Nanobody substitutions against a bacterial integrase

The target is a bacterial integrase, possibly a single domain of the protein.

Target sequence: MSLPGQKTTTSSIDWDDFKSLIFKLERDKNYKYCLLIATGVFTGLRISDLLQLRWCQFDDTNYLNVVEKKTKKPRKIKINPDLLDLIERIQVKMEITDTSQYIFLNRYGTKPIDRSWVNVNLKKIFKKYKIEVEGNVSTHMFRKTLGNRILKLNNYSNESIVLLNSIFQHSSIQLTKVYLGIKEREIMGVYDSLHL

Starting nanobody: QVQLQESGGGLVQAGGSLRLSCAASGSISSIYVFGWYRQAPGKEREFVAAIIWGGTTGYADSVKGRFTISRDNAKNTVYLQMNSLKPEDTAVYYCAVRRRFNSDYLYWGQGTQVTVSS

Structure prediction before any mutation:
């Protein structure tokens, strides 16, 4: 069924596929990418900020406080209880004893994994679990998946676009619309629904 | 505030079993993770096992398949069932509680000695 006024971006993940993927990654003990994808989608953080997260930044206040590297602006992100439960479960399954450590360590345990390696592994994961997307699989998918989910839940309202502009810290509302694939013509269709 | 008291340690022959208990005083809630740690003479304290409120468990590789952590929420008590004990399991065993996301608030018990003779 076509969504009202929009065809979604080619690199977002279908929400049911996203949930299934998170379940399968945890089941198959790919804990690093289970958390990376889940946290990336639920927080909307840019990949450069996402990869710098430490275990101890999550707590029982249900808020994550970060200063975004690109914008230098603080963000306070409310964390979904389901995400907190996942983080706790995996922290225990990964046997983490030093919560001051990075969540997304490279294989040597010396620093966070880099973006290019994440992109390579995301492609392998999507192939392995047969998740179909239009366009390329990349770290850009997380924010687009969040954006498309929020738009869908809010019937593509202007209010949700303004909220997403703030979440994504885009310089203009038009940039957010382009990023999410929202066409101006579809918004203007409201005028066609008027009757005398 | 949380106070922890271990019991059940002792001397056992290799291949034997022991069950450690850790009784917690005060209010224990879903925000706490219980753990067992151990320290052998001349070595650093090392992780053994952990259990969250919901029952998910984690184990050090050296004890997987031999040790089982469990909890009784009604009694505020955590257990460590230790089977197939080896001389290298000889250590002081500590019960610990931490907040579920941050180890900075770790509470420790006094420890109980486990000695495994060959």
């Amino acid at each position: 069924m076509s969504l009202p006024g929009q065809k979604t971006t080619t690199s977002s993940i279908d929400w049911d596929d996203f949930k299934s993927l998170i379940f399968k990654l945890e089941r198959d003990k790919n804990y690093k990418y289970c958390l990376l994808i889940a946290t990336g989608v639920f927080t909307g953080l840019r990949i450069s900020d996402l990869l710098q997260l430490r275990w101890c930044q999550f707590d029982d206040t249900n808020y994550l406080n970060v200063v975004e590297k690109k914008t230098k602006k603080p963000r306070k992100i409310k964390i979904n209880p389901d995400l907190l439960d996942l983080i706790e479960r995996i922290q225990v399954k990964m046997e983490i004893t030093d919560t001051s450590q990075y969540i997304f360590l490279n294989r040597y345990g010396t620093k966070p994994i880099d973006r290019s390696w994440v992109n390579v592994n995301l492609k392998k994961i999507f192939k392995k679990y047969k998740i179909e997307v239009e366009g390329n699989v990349s770290t850009h998918m997380f924010r687009k998946t969040l954006g498309n989910r929020i738009l869908k839940l809010n019937n593509y309202s202007n209010e949700s676009i303004v909220l997403l502009n703030s979440i994504f810290q885009h310089s203009s509302i038009q940039l957010t619309k382009v990023y999410l694939g929202i066409k101006e013509r579809e918004i203007m269709g409201v005028y066609d629904s008027l009757h005398l | 505030q949380v106070q922890l008291q271990e019991s059940g340690g002792g001397l056992v022959q290799a291949g034997g079993s022991l069950r450690l208990s850790c009784a917690a005083s005060g209010s224990i809630s879903s925000i706490y993770v219980f753990g067992w740690y151990r320290q052998a003479p001349g070595k650093e304290r090392e992780f053994v096992a952990a259990i969250i409120w919901g029952g998910t468990t984690g184990y050090a590789d050296s004890v997987k398949g031999r040790f089982t952590i469990s909890r009784d929420n009604a009694k505020n008590t955590v257990y460590l069932q230790m089977n197939s004990l080896k001389p290298e399991d000889t250590a002081v065993y500590y019960c610990a509680v931490r907040r579920r996301f941050n180890s900075d608030y770790l509470y420790w018990g006094q420890g109980t000695q486990v000695t495994v003779s060959s």

The site comprises helical target residues W55, C56 and much of L84 to K93, with loops at F58 to D60 and E95 to T99. It mixes hydrophobic and acidic side chains. Numbering is sequential along each chain, without an antibody scheme, and every substitution is in the binder. All structures, and all gains or losses in binding, are computed rather than measured.

Problem. Y59 in CDR2 grazes target E95. What does Y59R do?

Solution. Predicted affinity is higher, making this the current lead. R59 still only grazes E95, while binder F101 gains a backbone hydrogen bond to target Q91. A positive charge probably suits the nearby glutamate, even without a salt bridge.

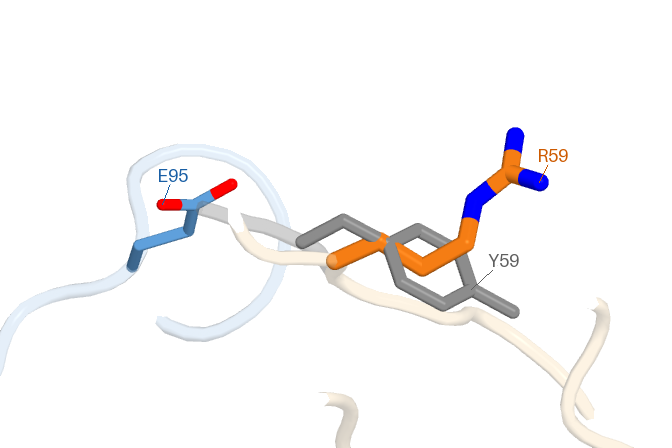
Y59R beside target E95, with the old side chain gray, the new one orange and target residues blue. Only one of the repeated predictions is pictured each time, with dashes for its possible hydrogen bonds; the description keeps to bonds found in a majority of the models.

Problem. V33 in CDR1 brushes target E88. In CDR2, A50 brushes target V92, and T57 target V92 and K93. How do V33I, A50M and T57S fare?

Solution. They give higher predicted affinity and are kept. I33 packs against target V92, M50 against V92, E95 and I96, and S57 remains peripheral. Binder R98 and R100 hydrogen-bond to target Q91 in place of F101, and R98 also reaches the target I96 backbone. Larger hydrophobic side chains plausibly fill space around V92, though none is tested alone.

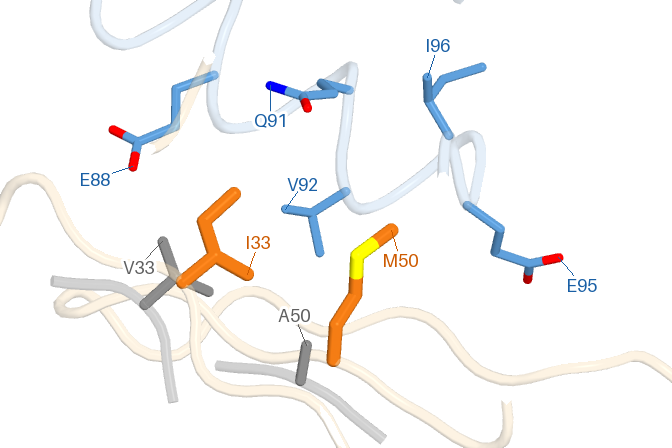
A50M and V33I with target E88, V92, E95 and I96.

Problem. I33 rests against target V92. What follows from I33F?

Solution. Predicted affinity is far lower, with no reliable binding pose, so I33 stays. The rigid ring may be hard to accommodate among its present neighbors.

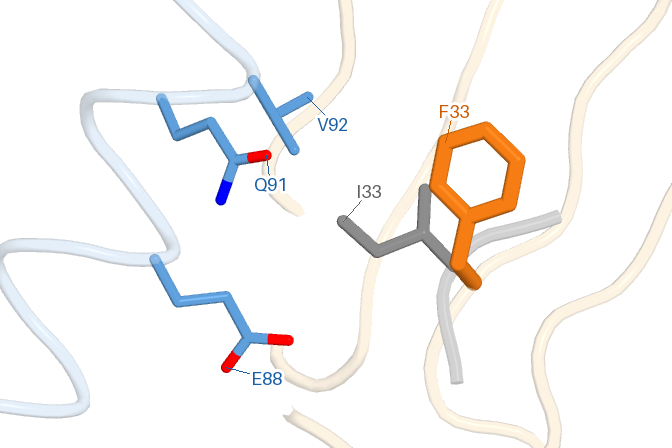
I33F with target E88, Q91 and V92.

Problem. W53 in CDR2 has no lasting target contact, and N102 in CDR3 skims target T99. What about W53R with N102H?

Solution. The pair becomes the current lead, with higher predicted affinity. R53 makes no lasting contact either, and H102 skims target D59 and T99. Backbone hydrogen bonds to target Q91 and T99 are lost, so contacts do not explain the gain. Added positive charge may suit the acidic site.

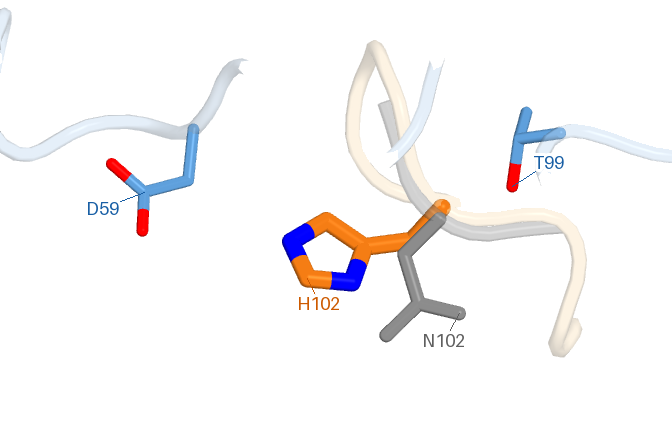
N102H with target D59 and T99.

Problem. I31 in CDR1 lies against target D60, and S57 grazes target V92 and K93. S103 in CDR3 packs against target D98 and T99, hydrogen-bonding to the latter. How do I31V, S57K and S103N compare?

Solution. Predicted affinity is lower, and the current lead stands. V31 and K57 keep their predecessors' contacts, while N103 hydrogen-bonds to target D98 and the T99 backbone but no longer packs against T99. Serine may fit this loop more closely, though the cause is not isolated.

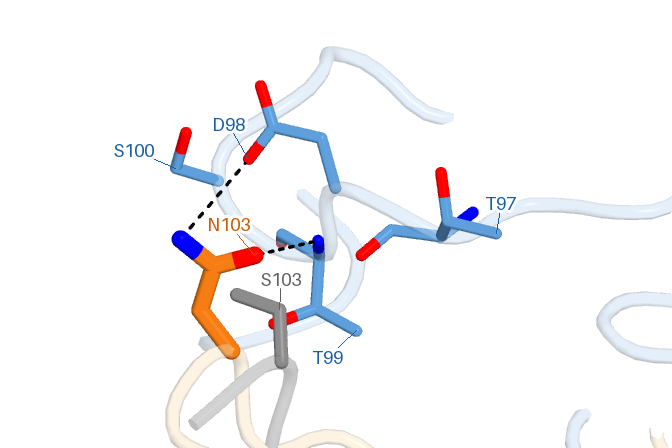
S103N with target T97, D98 and T99.

Problem. M50 covers target V92, E95 and I96, CDR2's I52 meets target E88 and V92, and S57 grazes target V92 and K93. What do M50A, I52T and S57T do?

Solution. The design is dropped, its predicted affinity far lower. Both threonines preserve the old contacts, but A50 only brushes target V92, and binder R98 loses its bond to target I96. Losing methionine's packing is the likeliest cause.

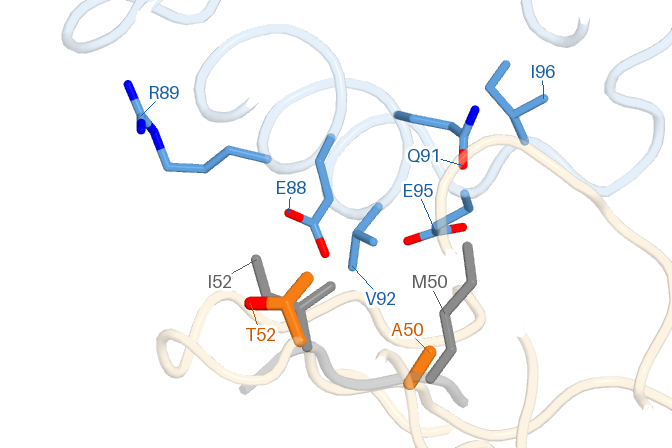
I52T and M50A with target E88, V92, E95 and I96.

Problem. S57 lightly touches target V92 and K93, and R59 target E95. What happens with S57K and R59P?

Solution. Predicted affinity is much lower, and neither is kept. K57 packs against target V92 and forms a salt bridge with E95, but P59 loses contact and the pose shifts, taking binder M50 off target E95 and I96. Proline may distort the strand, and the new salt bridge does not compensate.

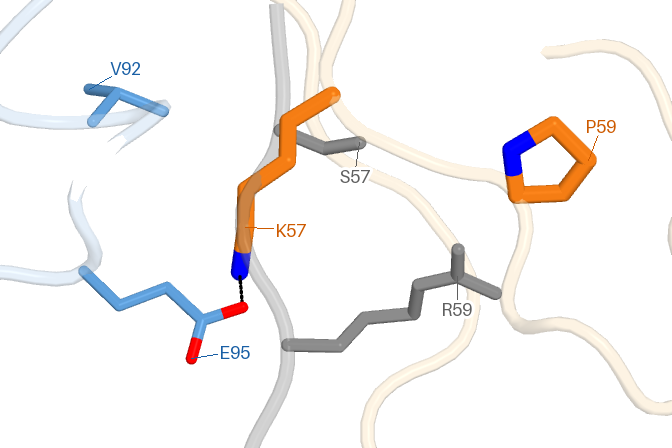
S57K and R59P with target V92 and E95.

Problem. I31 contacts target D60, R59 grazes target E95, and S103 holds target D98 and T99. How does a design with I31V, R59K and S103D fare?

Solution. It is discarded, with far lower predicted affinity and no dependable pose. The other changes are conservative, so suspicion falls on aspartate, which target D98 could repel.

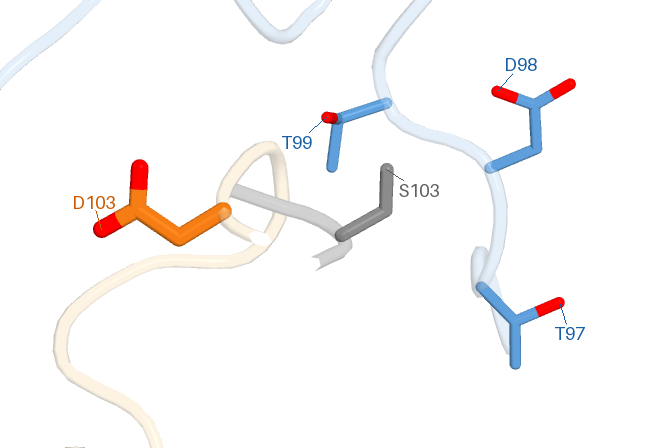
S103D with target T97, D98 and T99.

Problem. R99 in CDR3 now only brushes target D60, while S103 sits against target D98 and T99. What comes of R99T and S103Y?

Solution. Predicted affinity is far lower and no convincing complex emerges, leaving the current lead unchanged. Tyrosine may crowd the loop, and threonine removes a positive charge near an aspartate.

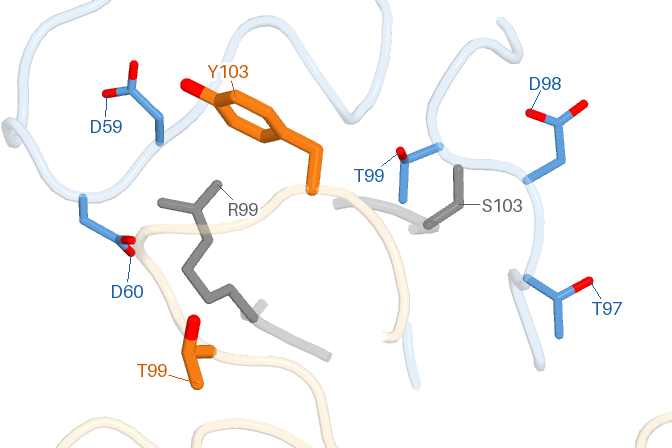
S103Y and R99T with target D60, D98 and T99.

Problem. M50 covers target V92, E95 and I96, CDR2's T56 leans on target R89 and K93, and S103 bonds to target T99. What do M50L, T56S and S103G yield?

Solution. They yield much lower predicted affinity and an uncertain pose, and are rejected. Leucine branches where methionine extends, serine lacks a methyl group, and glycine lacks a hydroxyl. Any of these could loosen the fit.

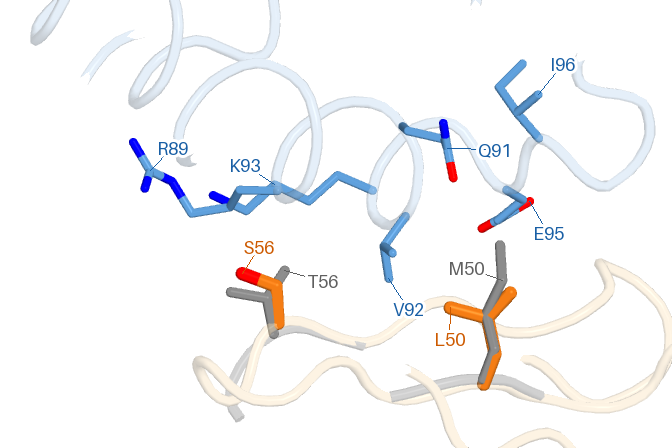
M50L and T56S with target R89, V92, K93 and I96.

Problem. M50 lies over target V92, E95 and I96, and G58 in CDR2 grazes target V92 and E95. How about M50K with G58N?

Solution. With far lower predicted affinity and no settled pose, the pair is dropped. Lysine could complement target E95 but would put charge against hydrophobic V92 and I96. Asparagine may also lack room.

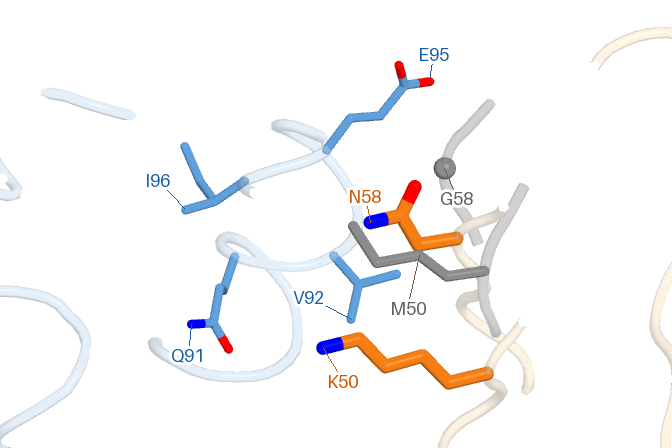
M50K and G58N with target V92, E95 and I96.

Problem. I52 packs against target E88 and V92. What does I52M change?

Solution. This substitution alone makes predicted affinity far lower, with no trustworthy pose, so I52 remains. A compact, beta-branched side chain probably fits against the helix better than a long, flexible one.

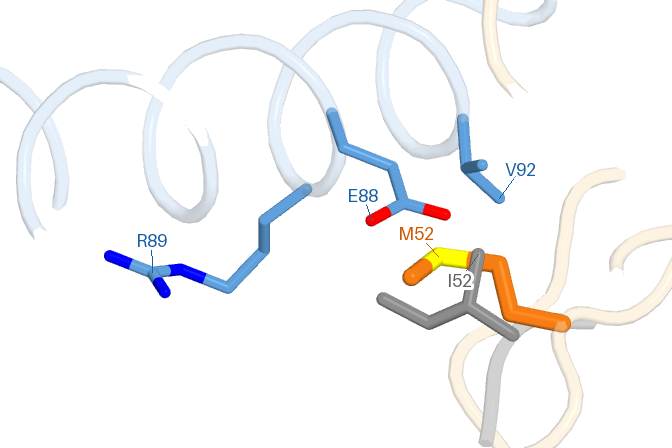
I52M with target E88, R89 and V92.

Problem. M50 covers target V92, E95 and I96, S57 skims target V92 and K93, and R59 skims target E95. What if M50A, S57T and R59Y restore the starting residues?

Solution. Predicted affinity is much lower than the current lead's, and the pose is unresolved. The reversions are discarded. Giving up both methionine's packing and arginine's charge near target E95 plausibly explains the loss.

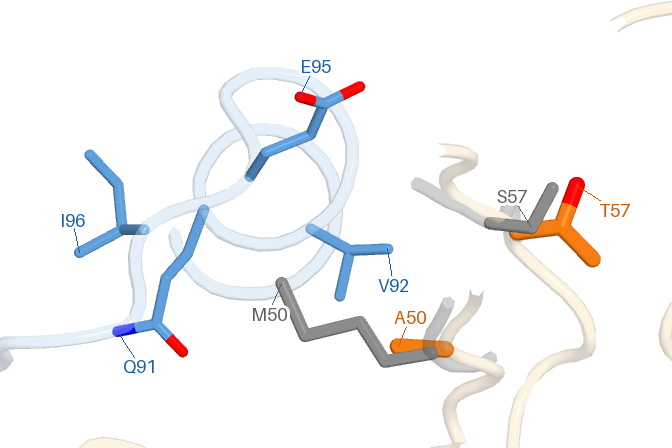
M50A and S57T with target V92, E95 and I96.

Problem. I31 meets target D60, I52 meets target E88 and V92, and G54 in CDR2 has no lasting contact. How do I31R, I52T and G54E perform?

Solution. Predicted affinity is higher, and this becomes the current lead. R31 forms a salt bridge with target D85, and T52 preserves the packing, while E54 sits near the like-charged target E88. Binder H102 gains packing against target C56, and the backbone bonds to target Q91 and T99 return, though the bond to target I96 goes. The salt bridge may drive the gain. Threonine is evidently tolerated at 52 here, supporting the earlier suspicion of M50A.

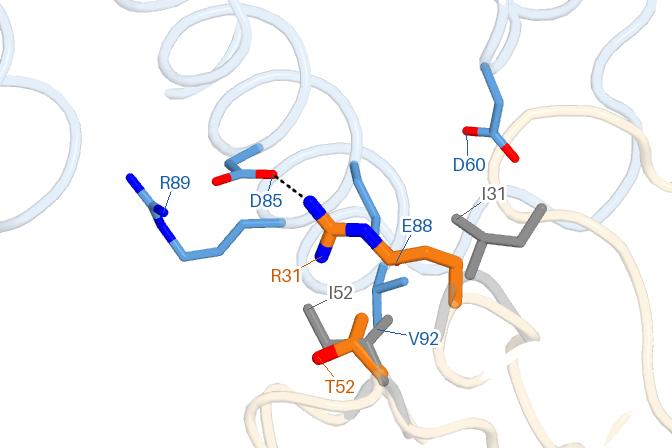
I52T and I31R with target D60, D85, E88 and V92.

Problem. M50 now covers target V92 and E95, CDR3's R98 hydrogen-bonds to target Q91, and S103 to target T99. What results from M50H, R98A and S103Q?

Solution. The design is set aside, with far lower predicted affinity and no credible pose. Alanine cannot make arginine's hydrogen bond, and histidine and glutamine may fit poorly, so several contacts could fail together.

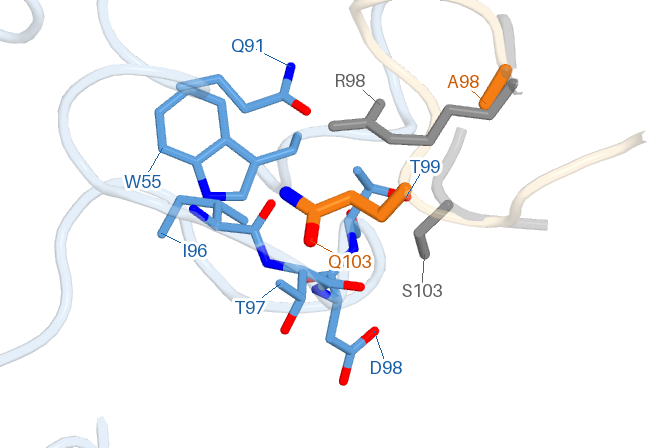
S103Q and R98A with target Q91, D98 and T99.

Problem. I33 now just brushes target E88 and V92. F101 in CDR3 nestles among target F58, D59, L84, I87 and E88. What do I33F and F101W do?

Solution. Predicted affinity is lower, so the current lead holds. This time F33 finds room against target E88 and V92, and W101 keeps the old contacts. New hydrogen bonds appear, but binder R31 and R100 lose their salt bridges to target D85, and T52 leaves target E88. The larger rings may displace these neighbors.

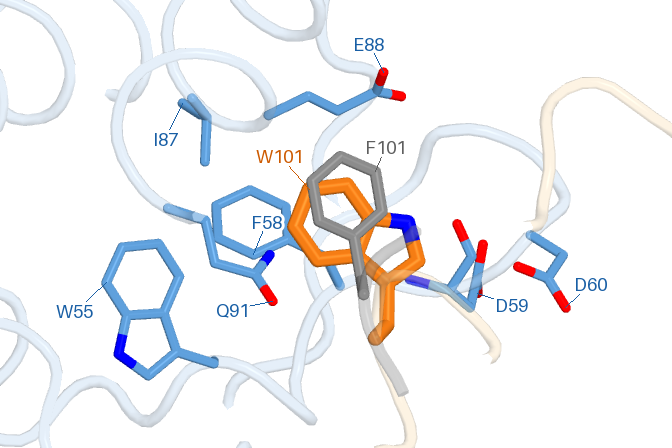
F101W with target F58, D59, I87 and E88.

Problem. S57 grazes target V92 and K93, R98 bonds to target Q91, and S103 holds target D98 and T99. How do S57I, R98Q and S103Q fare?

Solution. Predicted affinity is far lower, and they are not kept. I57 stays peripheral, and Q103 hydrogen-bonds to target D98 and the T97 backbone. Q98 merely skims target T99, while binder R100 loses target Q91 and H102 loses target C56. Losing the bonds to Q91 probably outweighs the new ones.

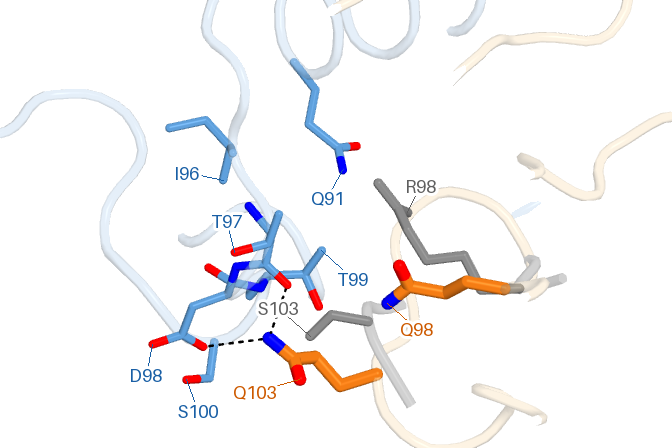
S103Q and R98Q with target Q91, T97, D98 and T99.

The best design carries I31R, V33I, A50M, I52T, W53R, G54E, T57S, Y59R and N102H. Its modelled interface is confident, and its predicted affinity is far higher than the starting nanobody's.

Final nanobody: QVQLQESGGGLVQAGGSLRLSCAASGSISSRYIFGWYRQAPGKEREFVAMITREGTSGRADSVKGRFTISRDNAKNTVYLQMNSLKPEDTAVYYCAVRRRFHSDYLYWGQGTQVTVSS

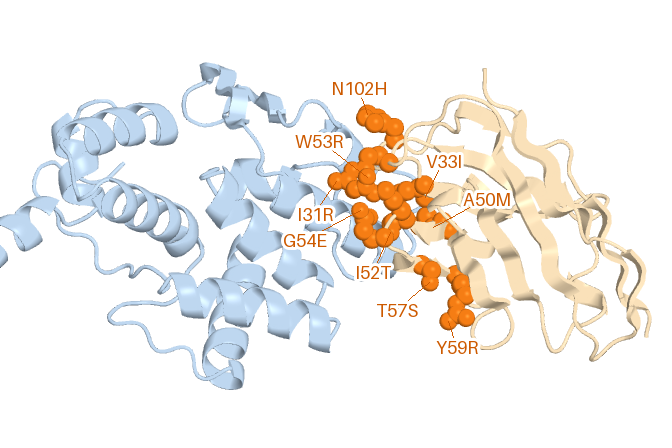
The final complex, with the target pale blue, the binder pale orange and side chains differing from the start as orange spheres.

The predictions favor a binder that covers target V92 with methionine at 50, isoleucine at 33 and compact, beta-branched residues at 52 and 56. Binder F101 fills the hydrophobic patch around target F58, L84 and I87. Positive charges complement the acids: binder R31 pairs with target D85, R100 with target D60, D85 and E88, and K64 with target E95, which R59 also approaches. Binder R98 hydrogen-bonds to target Q91, and the small, polar S103 to target T99.

The predictions disfavor phenylalanine at 33 and methionine at 52, each costly alone. Replacing M50, R59, R98 or S103 always accompanies lower predicted affinity, though only alongside other substitutions. Extra bulk or new bonds that cost existing contacts are best avoided.